# Designing a nanobody against a Tissierella carrier domain-containing protein

Target, the carrier domain-containing protein from Tissierella (possibly a single domain): MHSKKNIEKKVIEIVEKICSREVEQINTNIFMNPFYMSSRELAYIFIELEKEYNIDLNELVEEYKNHTVANLIDAVVKVTSLAEVV

Starting nanobody, numbered sequentially along the chain: QVQLQESGGGSVQAGGSLKLSCAASGRTSSIDAMGWFRQAPGQDREFVATISWGGSTDYADSVKGRFTISRDNAKNTGYLQMNSLKPEDTAVYYCAAEIPLGGGGFPVFAYWGQGTQVTVSS

This is the structural model for those sequences.
């Protein structure tokens, strides 16, 4: 079981590690000013989340609705909660 | 949904060549770019090459001049020609597809193959 608070902390940690930048706002577009994430950086983040949470990337992608760290957190929460419903 | 299947991996001696293929199926009209990443034992997955729908390419510095990425849009298939192979090129090679996802026209590497092993012996 993963709490939303723990997921939030870990997702931010992964994003900051891969991008070598601080996440100052979680509700801004990650590809735009000030963060300017690249599509390669996002790919590495998806790979790390798959490893960290043992989740299916296809399911994670289905829950990825917009380009914010907040949405990434919510997508991970949702996919991990679905895996535990069984 | 897009499914990707890699092929063409194998074992070669240093200095040899291999050509990898990545066949895409499903909603292939949404694919913006195709790319290759690789993961050596005990290491993180790393970028190798991409090719856009329009043919524009980019390569990791470690493979420039030795690897050539191409695609056949009619067959929905990407290729990675690997020449002058070195032992450090030994890895599982993953094909990936970029699609516009999450709005705003931003491409995301959302679909991945299961990987094909490339082994280069000295």
């Amino acid at each position: 079981m993963h709490s939303k608070k723990n997921i939030e902390k870990k997702v931010i940690e992964i994003v900051e590690k891969i991008c070598s930048r601080e996440v100052e706002q979680i509700n801004t577009n990650i590809f735009m000013n000030p963060f300017y994430m690249s599509s390669r950086e996002l790919a590495y983040i998806f790979i790390e989340l798959e490893k960290e949470y043992n989740i299916d990337l296809n399911e994670l992608v289905e829950e990825y609705k917009n380009h914010t760290v907040a949405n990434l957190i919510d997508a991970v929460v949702k996919v991990t909660s679905l895996a535990e419903v069984v | 949904q897009v499914q990707l299947q890699e092929s063409g991996g194998g074992s070669v001696q240093a200095g040899g060549s291999l050509k990898l293929s990545c066949a895409a199926s499903g909603r292939t009209s949404s694919i913006d770019a195709m790319g290759w990443f690789r993961q050596a034992p005990g290491q993180d997955r790393e970028f190798v090459a991409t090719i856009s729908w329009g043919g524009s390419t980019d390569y990791a510095d470690s493979v420039k001049g030795r690897f050539t990425i191409s695609r056949d849009n009619a067959k929905n298939t990407g290729y990675l020609q690997m020449n002058s192979l070195k032992p450090e090129d030994t890895a599982v090679y993953y094909c990936a597809a970029e699609i516009p996802l999450g709005g705003g026209g931003f491409p995301v590497f959302a679909y991945w193959g299961q990987g094909t092993q490339v082994t280069v012996s000295s």

All structures and outcomes here were computed, and none was measured in a laboratory.

## 1. G104D

G104D, in CDR3, was predicted to leave binding about the same. Gly104 had no steady target contact, whereas aspartate formed a hydrogen bond to target Asn29. However, binder Leu101 stopped packing against target Tyr64, and binder Gly102 and Gly103 lost their backbone hydrogen bonds to target His67. Gain and losses may have cancelled, and the starting design remained the current lead.

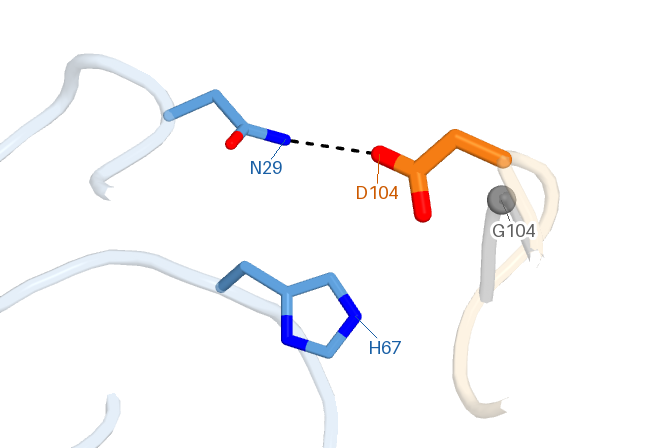
G104D near target Asn29 and His67, with the old side chain gray, the new one orange and target residues blue. Throughout, dashed lines are the polar contacts of just the one model drawn; some don't hold up in repeat predictions, and the text doesn't count them.

## 2. L101I

The CDR3 replacement L101I made little difference to predicted binding and was not kept. Like leucine, the equally large isoleucine lay against target Tyr64 and hydrogen-bonded through its backbone to target His67. Binder Asp44 and Arg45 gained salt bridges to target Lys51 and Glu50, respectively, while binder Gly102 and Gly103 lost their bonds to His67.

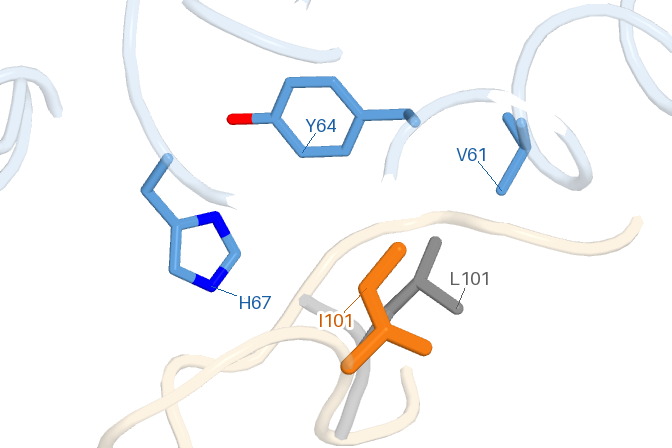
L101I beside target Val61, Tyr64 and His67.

## 3. G102Y/G103N/F106N

G102Y/G103N/F106N was predicted to weaken binding and was discarded. In the current lead, both CDR3 glycines made backbone hydrogen bonds to target His67, and Phe106 rested on target Phe31, Met32 and His67. The candidate could not be docked reliably, so its contacts were unknown. Reduced loop flexibility and the loss of an aromatic ring were both plausible causes.

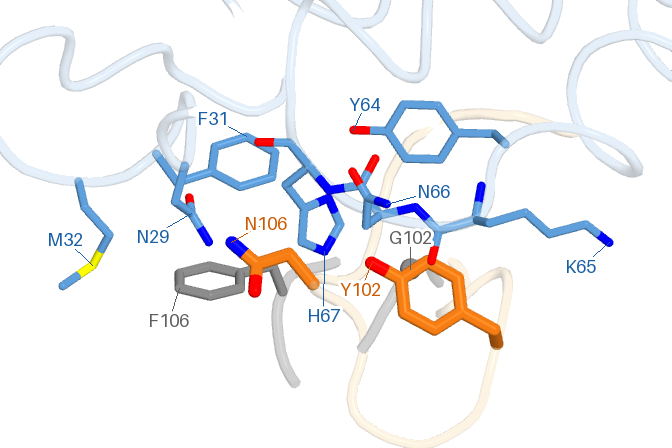
G102Y and F106N overlaid on the earlier pose, near target Phe31, Met32 and His67.

## 4. Y111R

Predicted binding held roughly steady with Y111R, and the current lead stood. Tyr111 in CDR3 had only grazed target Asn58, whereas the positively charged arginine paired with target Glu62. Binder Arg45 also gained a salt bridge to target Glu50, but binder Leu101 lost its packing on target Tyr64. The new ion pairs may have added little because water competes for exposed charges.

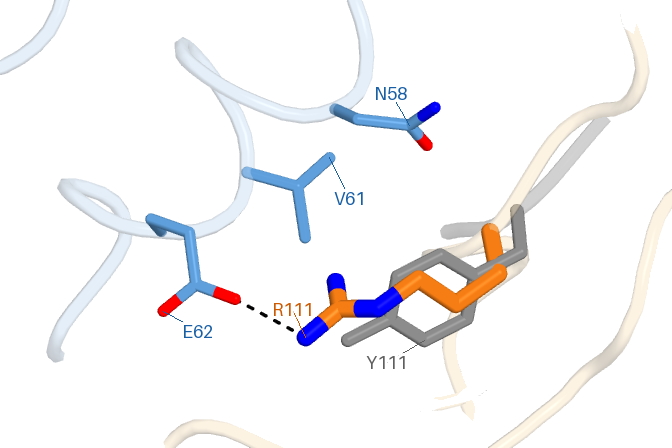
Y111R with target Asn58, Val61 and Glu62.

## 5. G102T

G102T was predicted to weaken binding greatly and was dropped. Gly102 had hydrogen-bonded to target His67 through its backbone, and with threonine no dependable complex emerged. Glycine allows backbone angles that are unfavorable for other residues, so a branched side chain may have disturbed this part of CDR3.

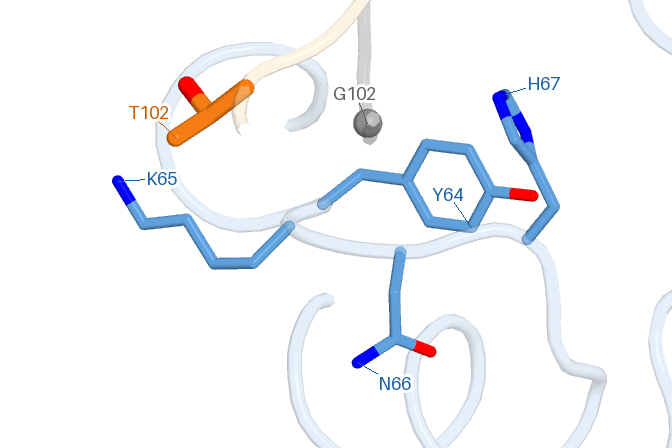
G102T near target Tyr64, Lys65, Asn66 and His67.

## 6. F109G

With F109G, predicted binding weakened, and phenylalanine was retained. The CDR3 ring had covered Ser39 and Ala43 on a target helix, small residues that leave room for a bulky partner. The candidate's placement was uncertain, but removing the side chain probably left a gap and loosened the loop.

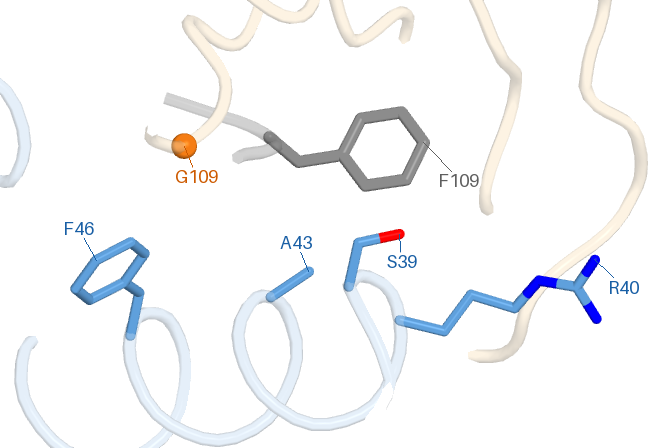
F109G overlaid on the earlier pose, with target Ser39, Arg40, Ala43 and Phe46.

## 7. G102R

G102R was predicted to weaken binding sharply and was rejected. The glycine backbone had bonded to target His67, but the arginine candidate yielded no trustworthy arrangement. Because long, charged arginine fared as poorly as short, neutral threonine, the loss of glycine itself seemed the likeliest cause.

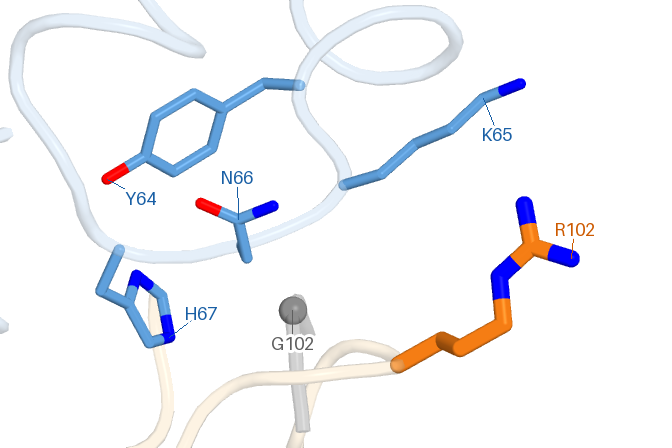
G102R near target Tyr64, Lys65, Asn66 and His67.

## 8. D58V/F106S/A110L

For D58V/F106S/A110L, the prediction was much weaker binding, so the current lead stayed. Asp58 in CDR2 had formed a salt bridge with target Arg40. In CDR3, Phe106 had packed against target Phe31, Met32 and His67, and Ala110 against target Val61. The candidate removed a charge and a ring while enlarging a small side chain. It could not be positioned with confidence, and no single replacement could be blamed.

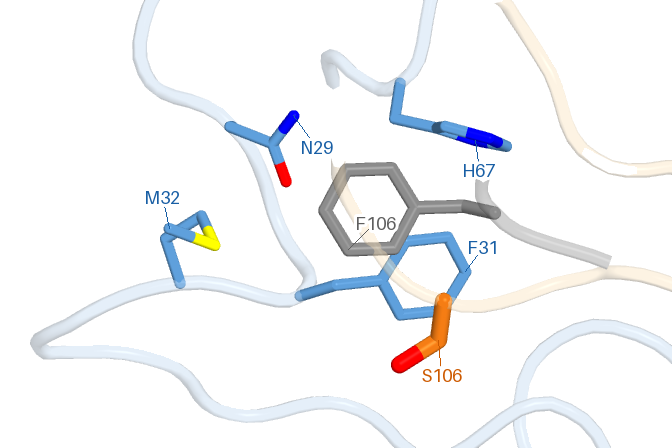
F106S near target Asn29, Phe31, Met32 and His67.

## 9. V108I

V108I was predicted to strengthen binding, and this candidate became the current lead. Val108 in CDR3 had contacted target Leu42 and Phe46. Isoleucine kept both and also reached target Phe31 and Tyr64, although binder Leu101 no longer packed on Tyr64. The extra carbon apparently filled this hydrophobic pocket more completely while preserving valine's branching near the backbone.

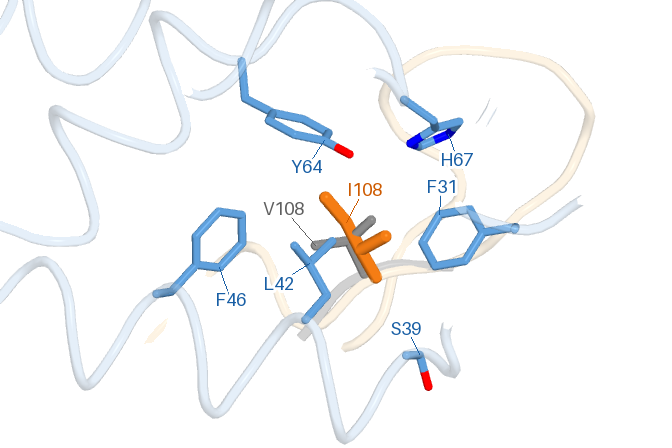
V108I among target Phe31, Leu42, Phe46 and Tyr64.

## 10. D58Y

D58Y, in CDR2, weakened predicted binding and was not carried forward. Aspartate had formed a salt bridge with target Arg40, whereas tyrosine only lay against that residue. An aromatic ring can interact favorably with arginine, but here it seemed a poor substitute for a complementary charge.

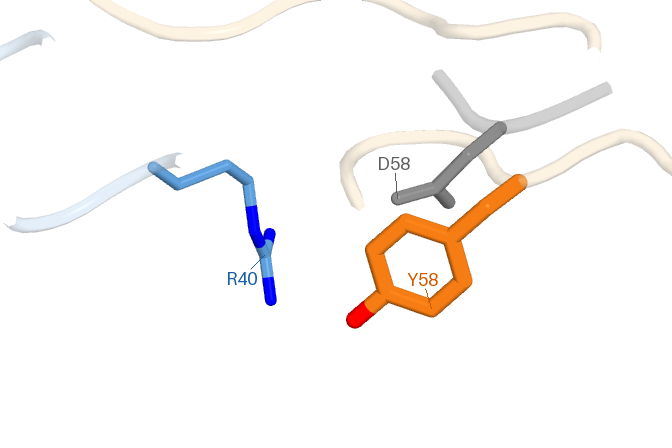
D58Y beside target Arg40.

## 11. G102Q

Binding was predicted to weaken with G102Q, so glycine stayed. Glutamine made no lasting target contact, and the backbone hydrogen bonds from binder positions 101, 102 and 103 to target His67 all disappeared. Binder Leu101 gained packing on target Tyr64 and His67, and binder Phe106 a backbone bond to His67. This rearrangement again suggested that Gly102 helped the loop adopt a suitable shape.

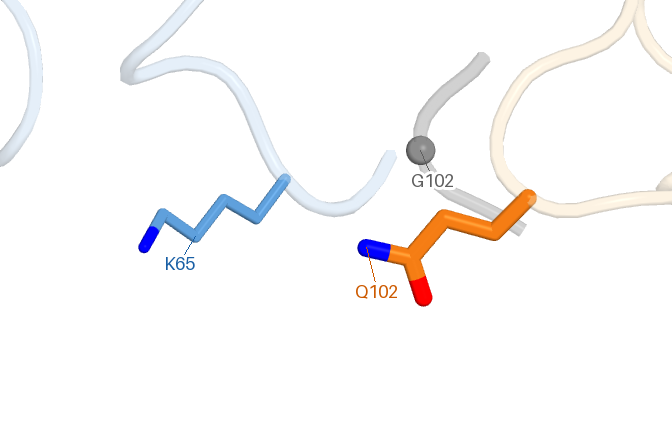
G102Q near target Lys65, with the earlier binder overlaid on the new pose.

## 12. W53R/L101W/P107T

W53R/L101W/P107T was predicted to strengthen binding and became the current lead, with Ile108 retained. Leu101 had offered only a backbone hydrogen bond to target His67. Tryptophan kept it, spread across target Val61, Glu62, Tyr64 and His67, and added a hydrogen bond to the Tyr64 backbone, a combination suited to its broad ring and NH donor.

Position 53 in CDR2 had no steady target contact before or after. Pro107 had brushed target Ser39, and threonine lightly touched both Ser39 and target Phe31. Binder Phe109 gained packing on Ser39, while binder Gly103 lost its bond to His67. Trp101 changed the contacts most, but no candidate isolated its contribution.

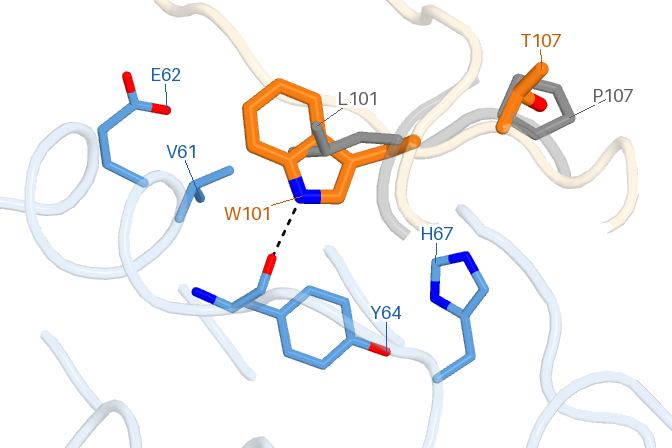
L101W and P107T, shown with target Val61, Glu62, Tyr64 and His67.

## 13. E98S

The replacement E98S was predicted to weaken binding and was set aside. Glu98 in CDR3 had hydrogen-bonded to target Ser39, whereas serine, probably too short to span the distance, found no steady partner. Framework residue Trp112 also lost a backbone hydrogen bond to target Asn58.

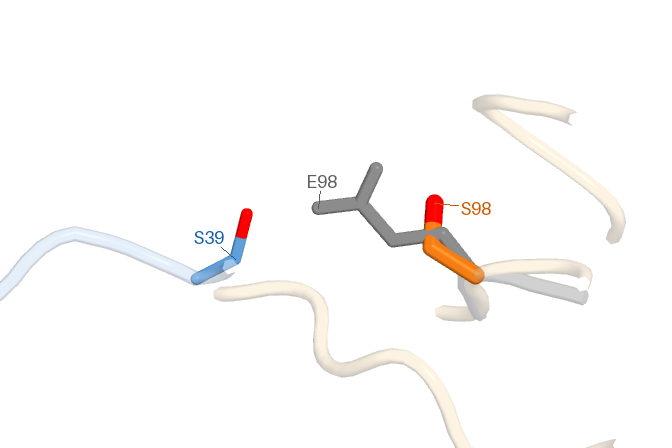
E98S near target Ser39.

## 14. I99V

I99V was predicted to strengthen binding and was added to the current lead. Neither isoleucine nor valine at this CDR3 position touched the target consistently, so the contacts did not explain the gain. An indirect effect on loop shape was possible.

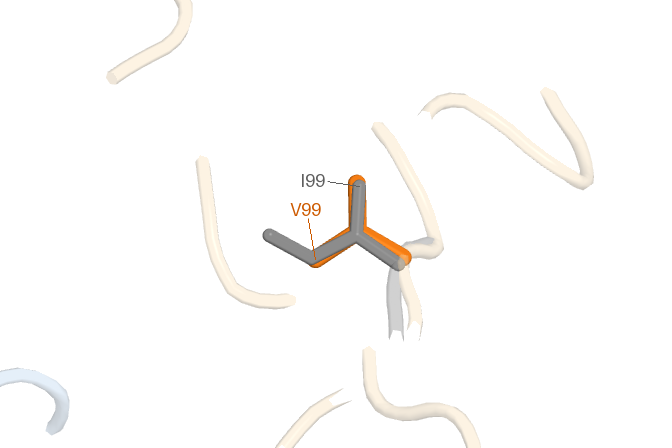
I99V, with no target residue close enough to be drawn.

## 15. F109N

Predicted binding weakened severely with F109N, and the current lead was unchanged. Phenylalanine had packed against target Ser39 and Ala43, but the asparagine candidate gave no reliable complex. A small polar amide probably covered this surface poorly and would be costly to bury without hydrogen-bond partners.

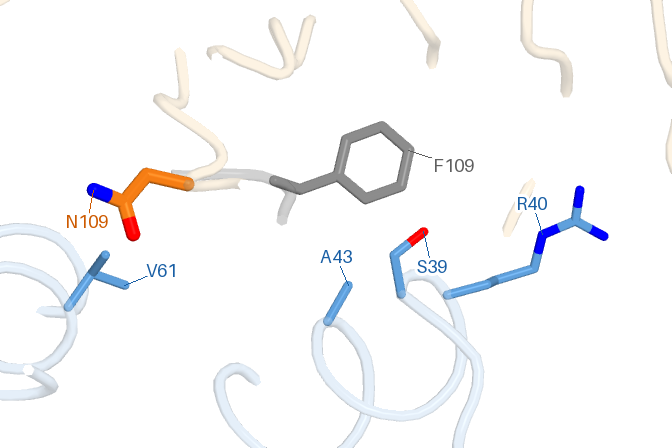
F109N overlaid on the earlier pose, with target Ser39, Arg40, Ala43 and Val61.

## 16. F109M

F109M was predicted to weaken binding and was not adopted. Methionine preserved phenylalanine's contact with target Ala43 but not the one with target Ser39, and framework residue Phe37 lost its packing on Ala43. Taken with the glycine and asparagine results, this suggested that the site favored a broad, rigid ring, and that hydrophobicity alone was insufficient.

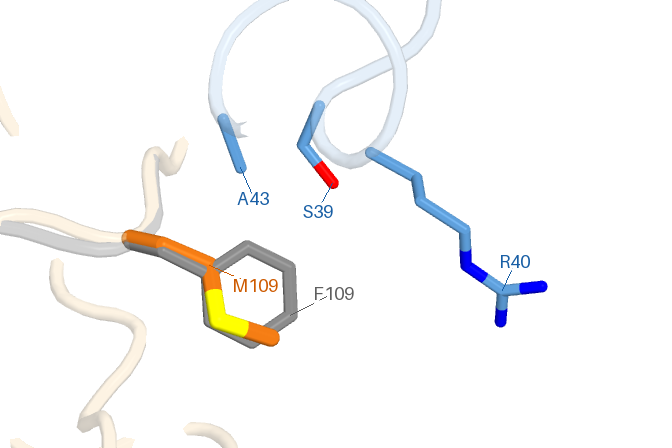
F109M beside target Ser39, Arg40 and Ala43.

## 17. I108M

With I108M, binding was predicted to weaken, and isoleucine stayed. Methionine still contacted target Leu42, Phe46 and Tyr64, but exchanged target Phe31 for Val61 and His67. Binder Phe109 also lost its packing on target Ser39. Although methionine reached farther, its flexible, unbranched chain presumably fitted the pocket less well.

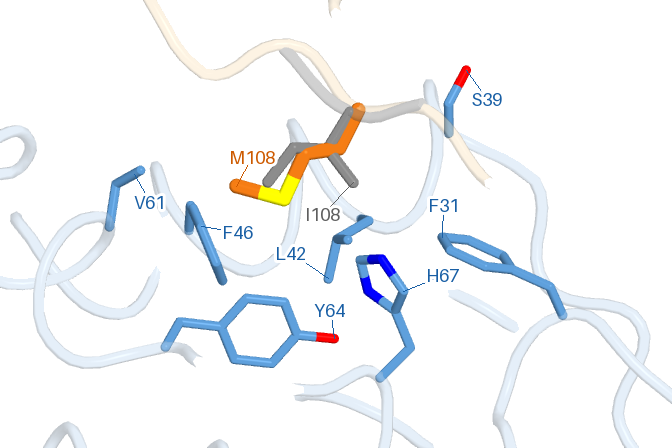
I108M among target Phe31, Leu42, Phe46, Val61, Tyr64 and His67.

## What the predictions favored against this target

The best design carried W53R/I99V/L101W/P107T/V108I. It was predicted to bind far more strongly than the starting nanobody, with moderate confidence in the modelled interface.

Final nanobody: QVQLQESGGGSVQAGGSLKLSCAASGRTSSIDAMGWFRQAPGQDREFVATISRGGSTDYADSVKGRFTISRDNAKNTGYLQMNSLKPEDTAVYYCAAEVPWGGGGFTIFAYWGQGTQVTVSS

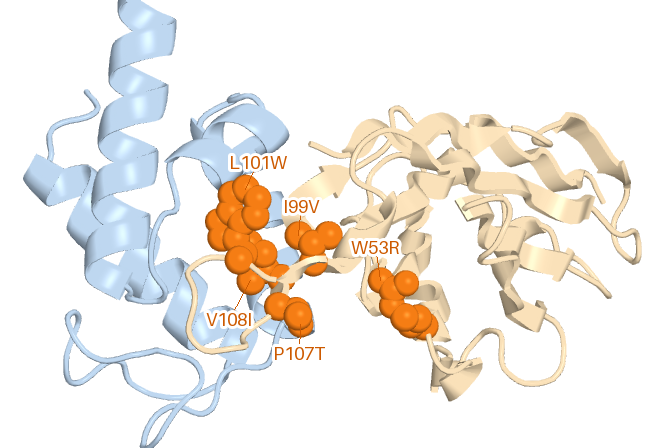
The final complex, with the target pale blue, the binder pale orange and the side chains that differ from the start as orange spheres.

The predictions favored closely fitted hydrophobic side chains in CDR3. At binder position 108, isoleucine suited the pocket of target Phe31, Leu42, Phe46 and Tyr64 better than valine or methionine. At 109, phenylalanine best covered target Ser39 and Ala43. Trp101 lay across target Val61, Glu62, Tyr64 and His67, and Phe106 against target Phe31, Met32 and His67, although these two choices were tested only alongside other replacements.

Among polar contacts, the predictions favored binder Asp58 opposite target Arg40 and binder Glu98 reaching target Ser39. Framework residues Phe37, Arg45, Phe47 and Trp112 completed the modelled interface around target Arg40, Ala43, Tyr44 and Ile47, but were never varied.

The changes to avoid, by these predictions, were adding a side chain at Gly102, removing the ring at 109, using methionine at 108, and giving up either acidic residue at 58 or 98. New polar contacts from binder positions 104 and 111 brought no clear predicted benefit.